# Mutating a minibinder against a phage aminoglycoside phosphotransferase domain protein

The target is an aminoglycoside phosphotransferase domain-containing protein from unclassified Caudoviricetes.

Target sequence: MNLLNKALVKMFMLAGCRSRICGRDRQVFILKKCVVKIPVMSNGWFEFVRGYYSNLKEMDSIRGYEGNFPEHLPEILGSYLFGLVVVYKKYREIMDGKDDNETGDFAEYTRFLGKLDDIRRNEKNSEKYIWTQDTKIFNFGWDKYGRVVVIDLGTPY

Starting minibinder: SIIISELVEAFLDALGHQFSGGDYDDDDDESEDDRRRIRRNARRVLRKMLKDDDAIVRAVATEALRRLQ

All structures and binding effects here are predictions from modelled interfaces, not measurements.

## Trial 1: E9D

Q: Binder Glu9, in helix 1, rests against target Tyr80. Is E9D predicted to make a better or a worse binder?

A: Neither; predicted binding stays comparable. Asp9 keeps the negative charge and still reaches the tyrosine, so the extra length of glutamate seems unnecessary. The starting design remains the current lead.

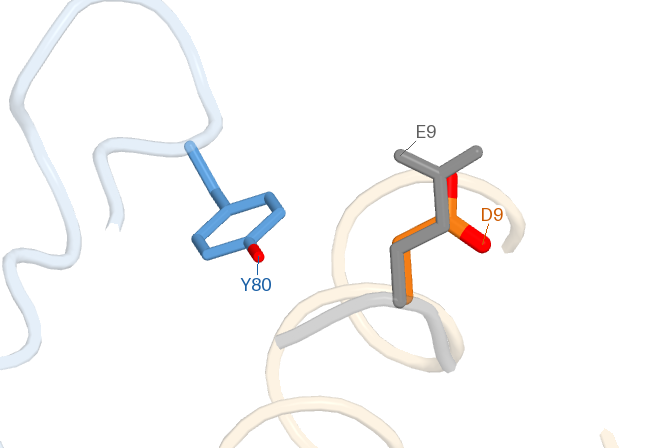
E9D beside target Tyr80, with the old side chain gray, the new one orange and target residues blue. In every panel, a dashed line is a polar contact in that particular model; a bond that most other predictions lack is treated as absent in the text.

## Trial 2: A10E/D13E/F19Y

Q: In binder helix 1, Ala10 and Asp13 both touch target Tyr80, with Asp13 also hydrogen bonding to it, while Phe19 has no lasting contact. Does A10E/D13E/F19Y sacrifice binding strength?

A: Yes, predicted strength drops, and the mutations are discarded. The binder cannot be placed reliably, so there are no new contacts to read. Long, charged glutamates may fit poorly on this largely hydrophobic surface, but no single mutation can be blamed.

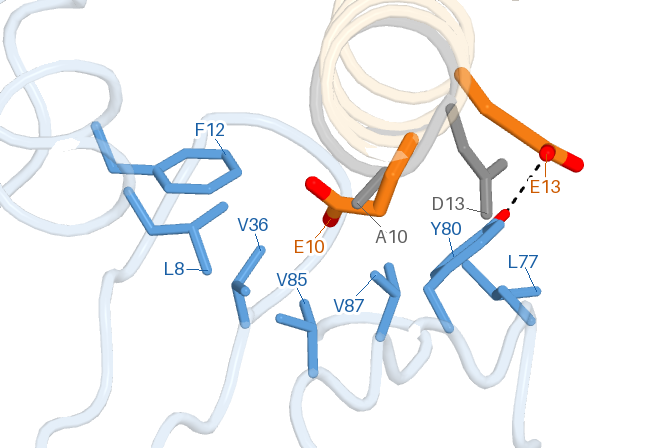
A10E and D13E with target residues including Phe12, Leu77, Tyr80 and Val87.

## Trial 3: R44V

Q: Binder Arg44, in helix 2, has no regular partner on the target. What does R44V do to affinity?

A: It leaves predicted affinity about where it was. Val44 finds no partner either, suggesting that this position contributes little to the interface. The current lead stands.

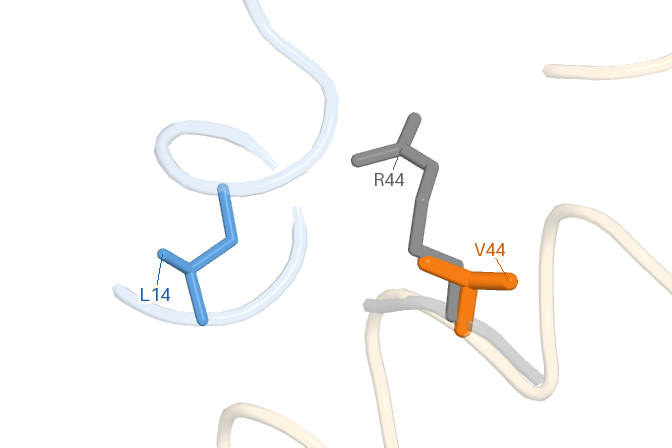
R44V with target Leu14.

## Trial 4: A10I/Q18Y/D54E

Q: Binder Ala10 touches target Tyr80. Binder Gln18, further along helix 1, meets target Leu31 and Lys32 and hydrogen bonds to the latter's backbone. Binder Asp54, in a loop, forms a salt bridge with target Lys6. Is A10I/Q18Y/D54E likely to hurt the interaction?

A: Yes, the prediction is that it hurts, so the set is dropped. No dependable binding arrangement emerges. Added bulk at position 10 or loss of the glutamine's hydrogen bond could be responsible, though this trial cannot separate the effects.

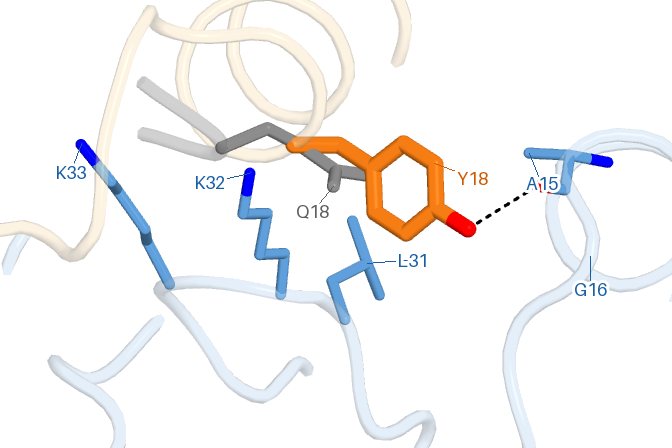
Q18Y with target Ala15, Gly16, Leu31, Lys32 and Lys33.

## Trial 5: I3V/Q18A/V57F

Q: Binder Ile3, early in helix 1, touches target Leu81, and binder Gln18 holds the backbone of target Lys32. Binder Val57, in helix 3, lies against target Lys6 and Lys10. Is complex formation favoured or disfavoured by I3V/Q18A/V57F?

A: Disfavoured, according to the prediction, and the current lead stays. The binder's placement is again uncertain. Alanine cannot make the glutamine's side-chain hydrogen bond, and phenylalanine may crowd the target helix, but both explanations are tentative.

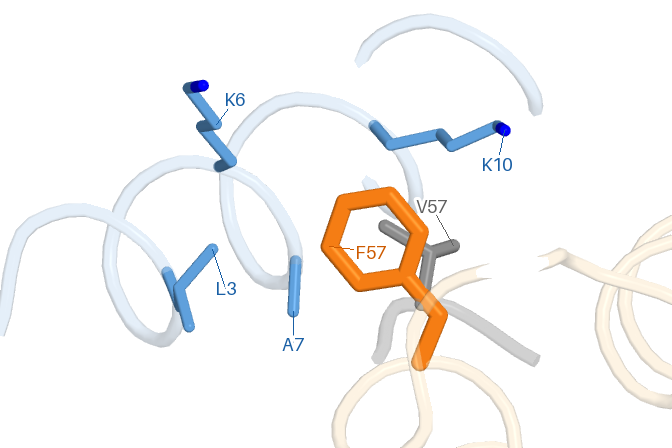
V57F with target Leu3, Lys6, Ala7 and Lys10.

## Trial 6: I3T/A14I/Y24D

Q: In binder helix 1, Ile3 contacts target Leu81 and Ala14 contacts target Phe12. Binder Tyr24, in a loop, has no consistent contact. Does I3T/A14I/Y24D make a better or a worse binder?

A: A better binder, by prediction, and it becomes the current lead. Ile14 keeps target Phe12 and extends to Tyr80 and Val87. Binder Thr3 only grazes target Leu4, and binder Asp24 only grazes target Lys144. Elsewhere, binder Glu6 and Glu9 lose their hold on the target.

Filling a hydrophobic hollow that alanine leaves partly empty is a plausible source of the gain, although A14I is not tested alone.

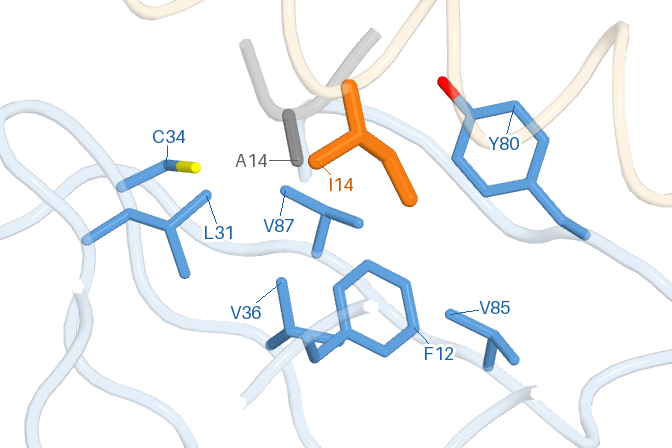
A14I among target residues including Phe12, Cys34, Val36, Tyr80 and Val87.

## Trial 7: D13L

Q: Binder Asp13, in helix 1, lies against target Tyr80 and hydrogen bonds to it. Does D13L sacrifice binding strength?

A: No, predicted strength improves greatly, and this is the new current lead. Leu13 gives up the hydrogen bond and settles against target Leu77 and Val87. The binder shifts, bringing its Thr3 and Glu6 onto target Leu81, with Glu6 regaining a hydrogen bond to that residue's backbone.

This time a single mutation earns the credit. Holding a carboxylate near nonpolar side chains probably costs more in lost hydration than the hydrogen bond repays, whereas leucine benefits from being buried.

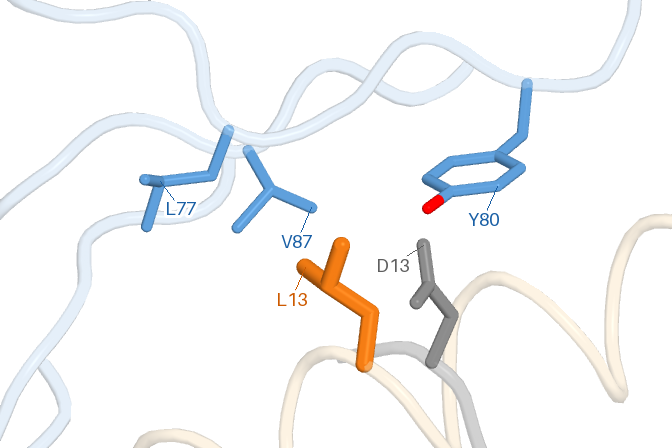
D13L with target Leu77, Tyr80 and Val87.

## Trial 8: G21P/D25N/I56L

Q: In the binder's long loop, the Gly21 backbone hydrogen bonds to target Lys33, and Asp25 brushes target Lys144. Binder Ile56, in helix 3, touches target Ala7. What does G21P/D25N/I56L do to affinity?

A: Predicted affinity hardly moves, so the current lead is unchanged. Pro21 only skims target Lys33, Asn25 has no stable contact, and Leu56 still meets target Ala7. The loop contacts may be dispensable, and leucine appears to be a fair substitute for isoleucine here.

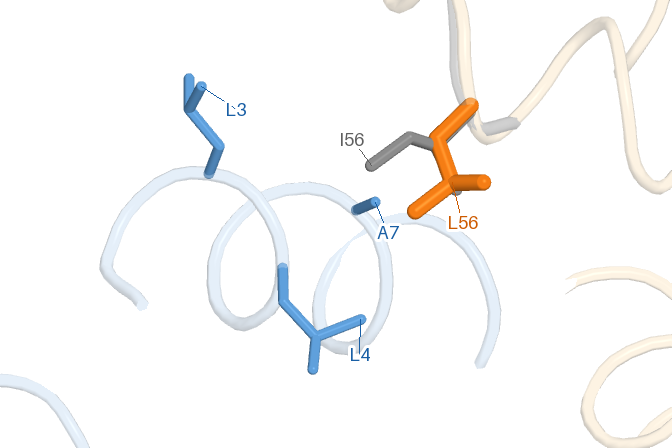
I56L with target Leu3, Leu4 and Ala7.

## Trial 9: F11Y/L13F/H17R

Q: Along binder helix 1, Phe11 touches target Met11 and Ala15, Leu13 touches target Leu77 and Val87, and His17 touches target Leu77. Is F11Y/L13F/H17R likely to hurt the interaction?

A: No, the modelled interaction stays about the same, and the set is not carried forward. Tyr11 adds a hydrogen bond to the backbone of target Met11, and Phe13 adds contact with target Tyr80. Arg17 extends to target Cys34 and Lys33, hydrogen bonding to the lysine's backbone.

Meanwhile, binder Thr3 and Leu7 lose target Leu81, which may offset these gains. Position 13 seems to accept an aromatic hydrophobe as well as leucine.

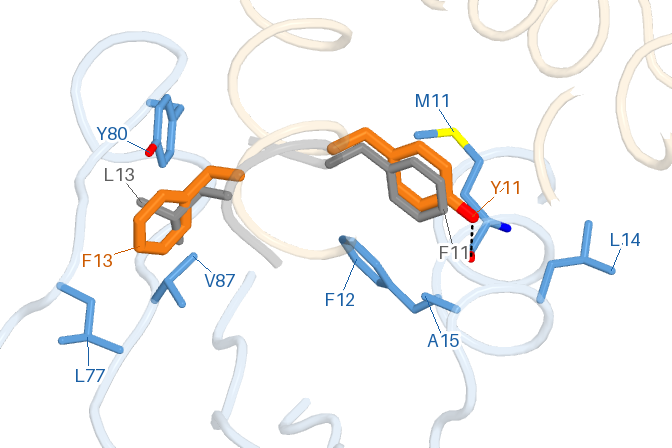
L13F and F11Y with target residues including Met11, Ala15, Leu77, Tyr80 and Val87.

## Trial 10: T3I/L13D/G22S

Q: Binder Thr3 meets target Leu81, binder Leu13 covers target Leu77 and Val87, and binder Gly22, in the loop, brushes target Lys33. Is complex formation favoured or disfavoured by T3I/L13D/G22S?

A: Strongly disfavoured in the prediction, and the current lead stays. Ile3 keeps target Leu81, and the Ser22 backbone hydrogen bonds to target Lys33. Asp13 recovers its hydrogen bond to target Tyr80 but abandons Leu77 and Val87. Given trial 7, the returning aspartate is the likeliest cause.

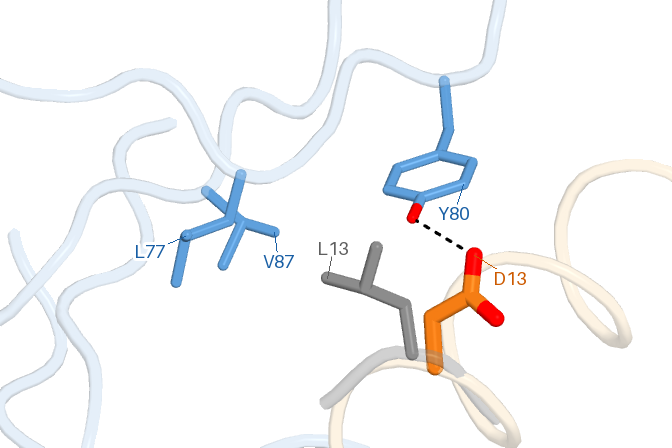
L13D with target Leu77, Tyr80 and Val87.

## Trial 11: H17Y/D25N/D54N

Q: Binder His17 touches target Leu77. In the binder's loops, Asp25 brushes target Lys144 and Asp54 now rests on target Ala7. Does H17Y/D25N/D54N make a better or a worse binder?

A: A better binder is predicted, and it takes over as the current lead. Tyr17 spans target Lys33, Cys34 and Leu77. Asn54 keeps target Ala7 and hydrogen bonds to the backbone of target Leu3, while Asn25 remains a glancing contact. Binder Ser20 also gains a backbone hydrogen bond to target Lys32.

The larger ring may cover more nonpolar surface, and asparagine can donate a hydrogen bond where aspartate normally cannot. Either could help, but neither mutation is isolated.

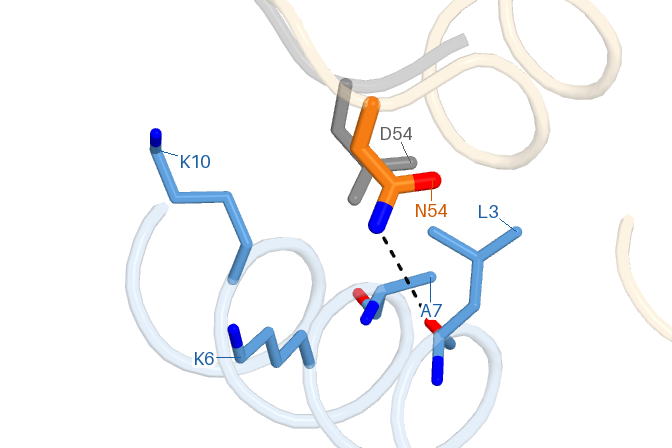
D54N with target Leu3, Lys6, Ala7 and Lys10.

## Trial 12: A10I

Q: Binder Ala10, in helix 1, sits against target Tyr80. Does A10I on its own sacrifice binding strength?

A: Yes, predicted strength falls sharply, and the mutation is rejected. Ile10 touches target Val85 as well as Tyr80, but its neighbours pay. Binder Leu7 loses target Leu81, binder Glu9 loses target Tyr80, and binder Leu13 loses target Leu77. The larger side chain probably acts as a wedge, keeping the helix from seating closely.

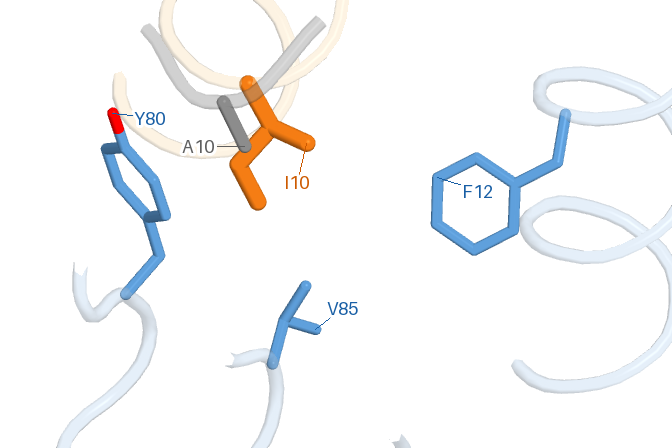
A10I with target Phe12, Tyr80 and Val85.

## Trial 13: E9S/A10K/I14L

Q: Binder Glu9 and Ala10 both contact target Tyr80, and binder Ile14 nestles among target Phe12, Cys34, Val36 and Val87. What does E9S/A10K/I14L do to affinity?

A: It reduces predicted affinity by a large margin, so the current lead stands. Ser9 loses contact, Lys10 stays on target Tyr80, and Leu14 trades target Cys34 for Leu31. Binder Glu6 comes away from target Leu81. A long, charged lysine in the tight space at position 10 is a reasonable suspect, though the other mutations may contribute.

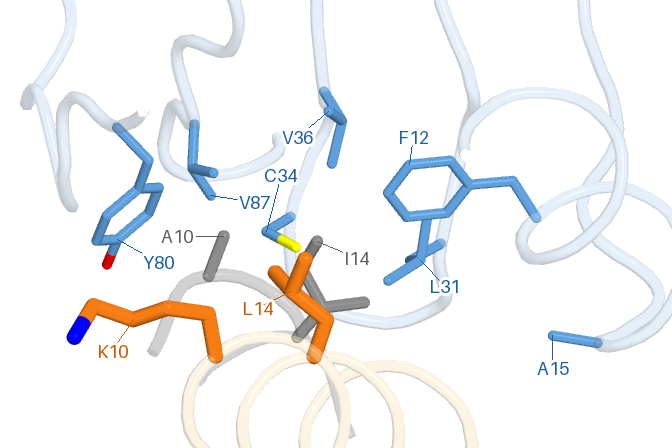
I14L and A10K with target residues including Phe12, Leu31, Cys34, Val36, Tyr80 and Val87.

## Trial 14: A10G/G21M/V57T

Q: Binder Ala10 touches target Tyr80, the binder Gly21 backbone hydrogen bonds to target Lys33, and binder Val57 rests on target Ala7. Is A10G/G21M/V57T likely to hurt the interaction?

A: No, the predicted interaction is much the same, and the current lead is retained. The new residues make only light contact: Gly10 with target Tyr80, Met21 with target Lys33, and Thr57 with target Ala7 and Met11. Shrinking position 10 appears tolerable, which suggests that alanine's main virtue is its small size.

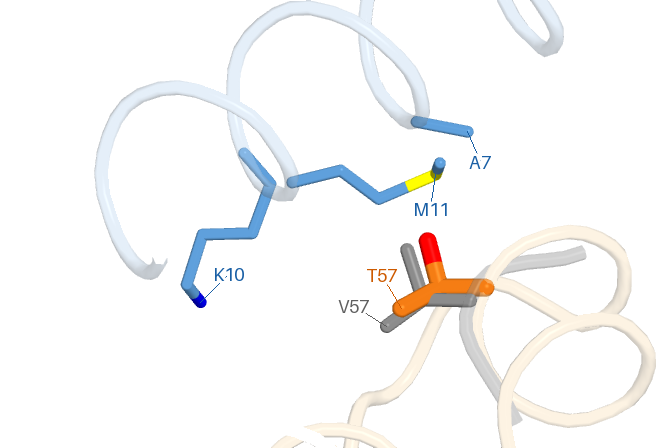
V57T with target Ala7, Lys10 and Met11.

## Trial 15: A10V

Q: Binder Ala10 presents just a methyl group to target Tyr80. Is complex formation favoured or disfavoured by A10V?

A: Heavily disfavoured, the prediction says, so alanine stays. Val10 reaches target Tyr80 and Leu81, but binder Glu6 loses its hydrogen bond to the target Leu81 backbone. As with isoleucine, binder Glu9 and Leu13 lose target Tyr80 and Leu77, respectively. Even a modest branched side chain seems too big here.

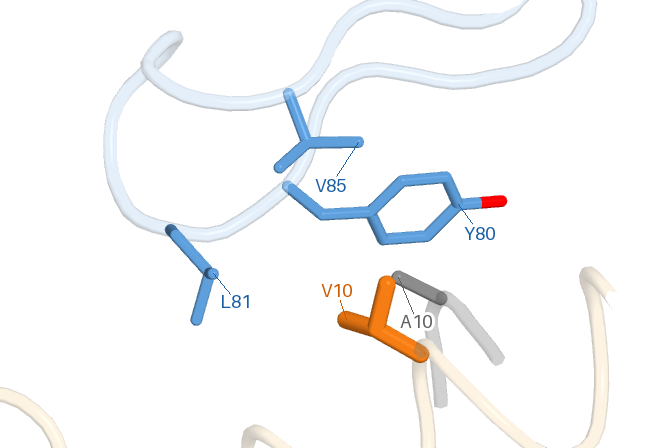
A10V with target Tyr80, Leu81 and Val85.

## Trial 16: E9L/A10I/D27R

Q: Binder Glu9 and Ala10 lie against target Tyr80, and binder Asp27, in the long loop, forms a salt bridge with target Lys144. Does E9L/A10I/D27R make a better or a worse binder?

A: A much worse binder, by prediction, and the set is discarded. The model gives no trustworthy placement. A10I alone is already costly in trial 12, and putting arginine opposite a lysine may add repulsion.

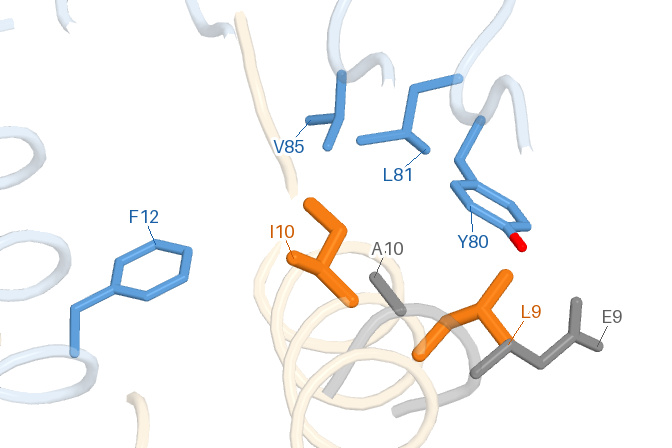
A10I and E9L with target Phe12, Tyr80, Leu81 and Val85.

## The final design

The best design overall comes from trial 11 and carries I3T/D13L/A14I/H17Y/Y24D/D25N/D54N. It is predicted to bind far better than the starting design, with a confidently modelled interface.

Final sequence: SITISELVEAFLLILGYQFSGGDDNDDDDESEDDRRRIRRNARRVLRKMLKDDNAIVRAVATEALRRLQ

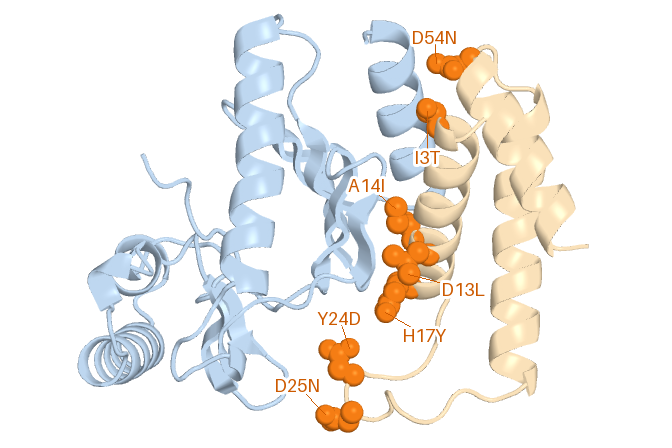
The final complex, with the target pale blue, the binder pale orange and side chains that differ from the start as orange spheres.

## What this target wants from a binder

The predictions favour a hydrophobic face on binder helix 1. The clearest case is position 13, where leucine covers target Leu77, Tyr80 and Val87, and phenylalanine also appears acceptable. Isoleucine at 14, against target Phe12, Cys34, Val36 and Val87, and tyrosine at 17, against target Lys33, Cys34 and Leu77, both belong to improved designs, though neither is tested alone. Binder position 10, facing target Tyr80, should stay small: alanine, or possibly glycine.

Around this core, the favoured design uses polar side chains to hold the target's backbone, with binder Glu6 bonding to target Leu81, binder Gln18 to target Lys32, and binder Asn54 to target Leu3. Binder Asp27 and Asp52 pair with target Lys144 and Lys10, while binder Phe11 and the aliphatic residues of helix 3 cover the target's N-terminal helix. Binder positions 21 and 44 look permissive.

Above all, the predictions argue against aspartate at binder position 13 and anything larger than alanine at position 10. Replacing binder Gln18 also deserves caution, although it is only tried alongside other mutations.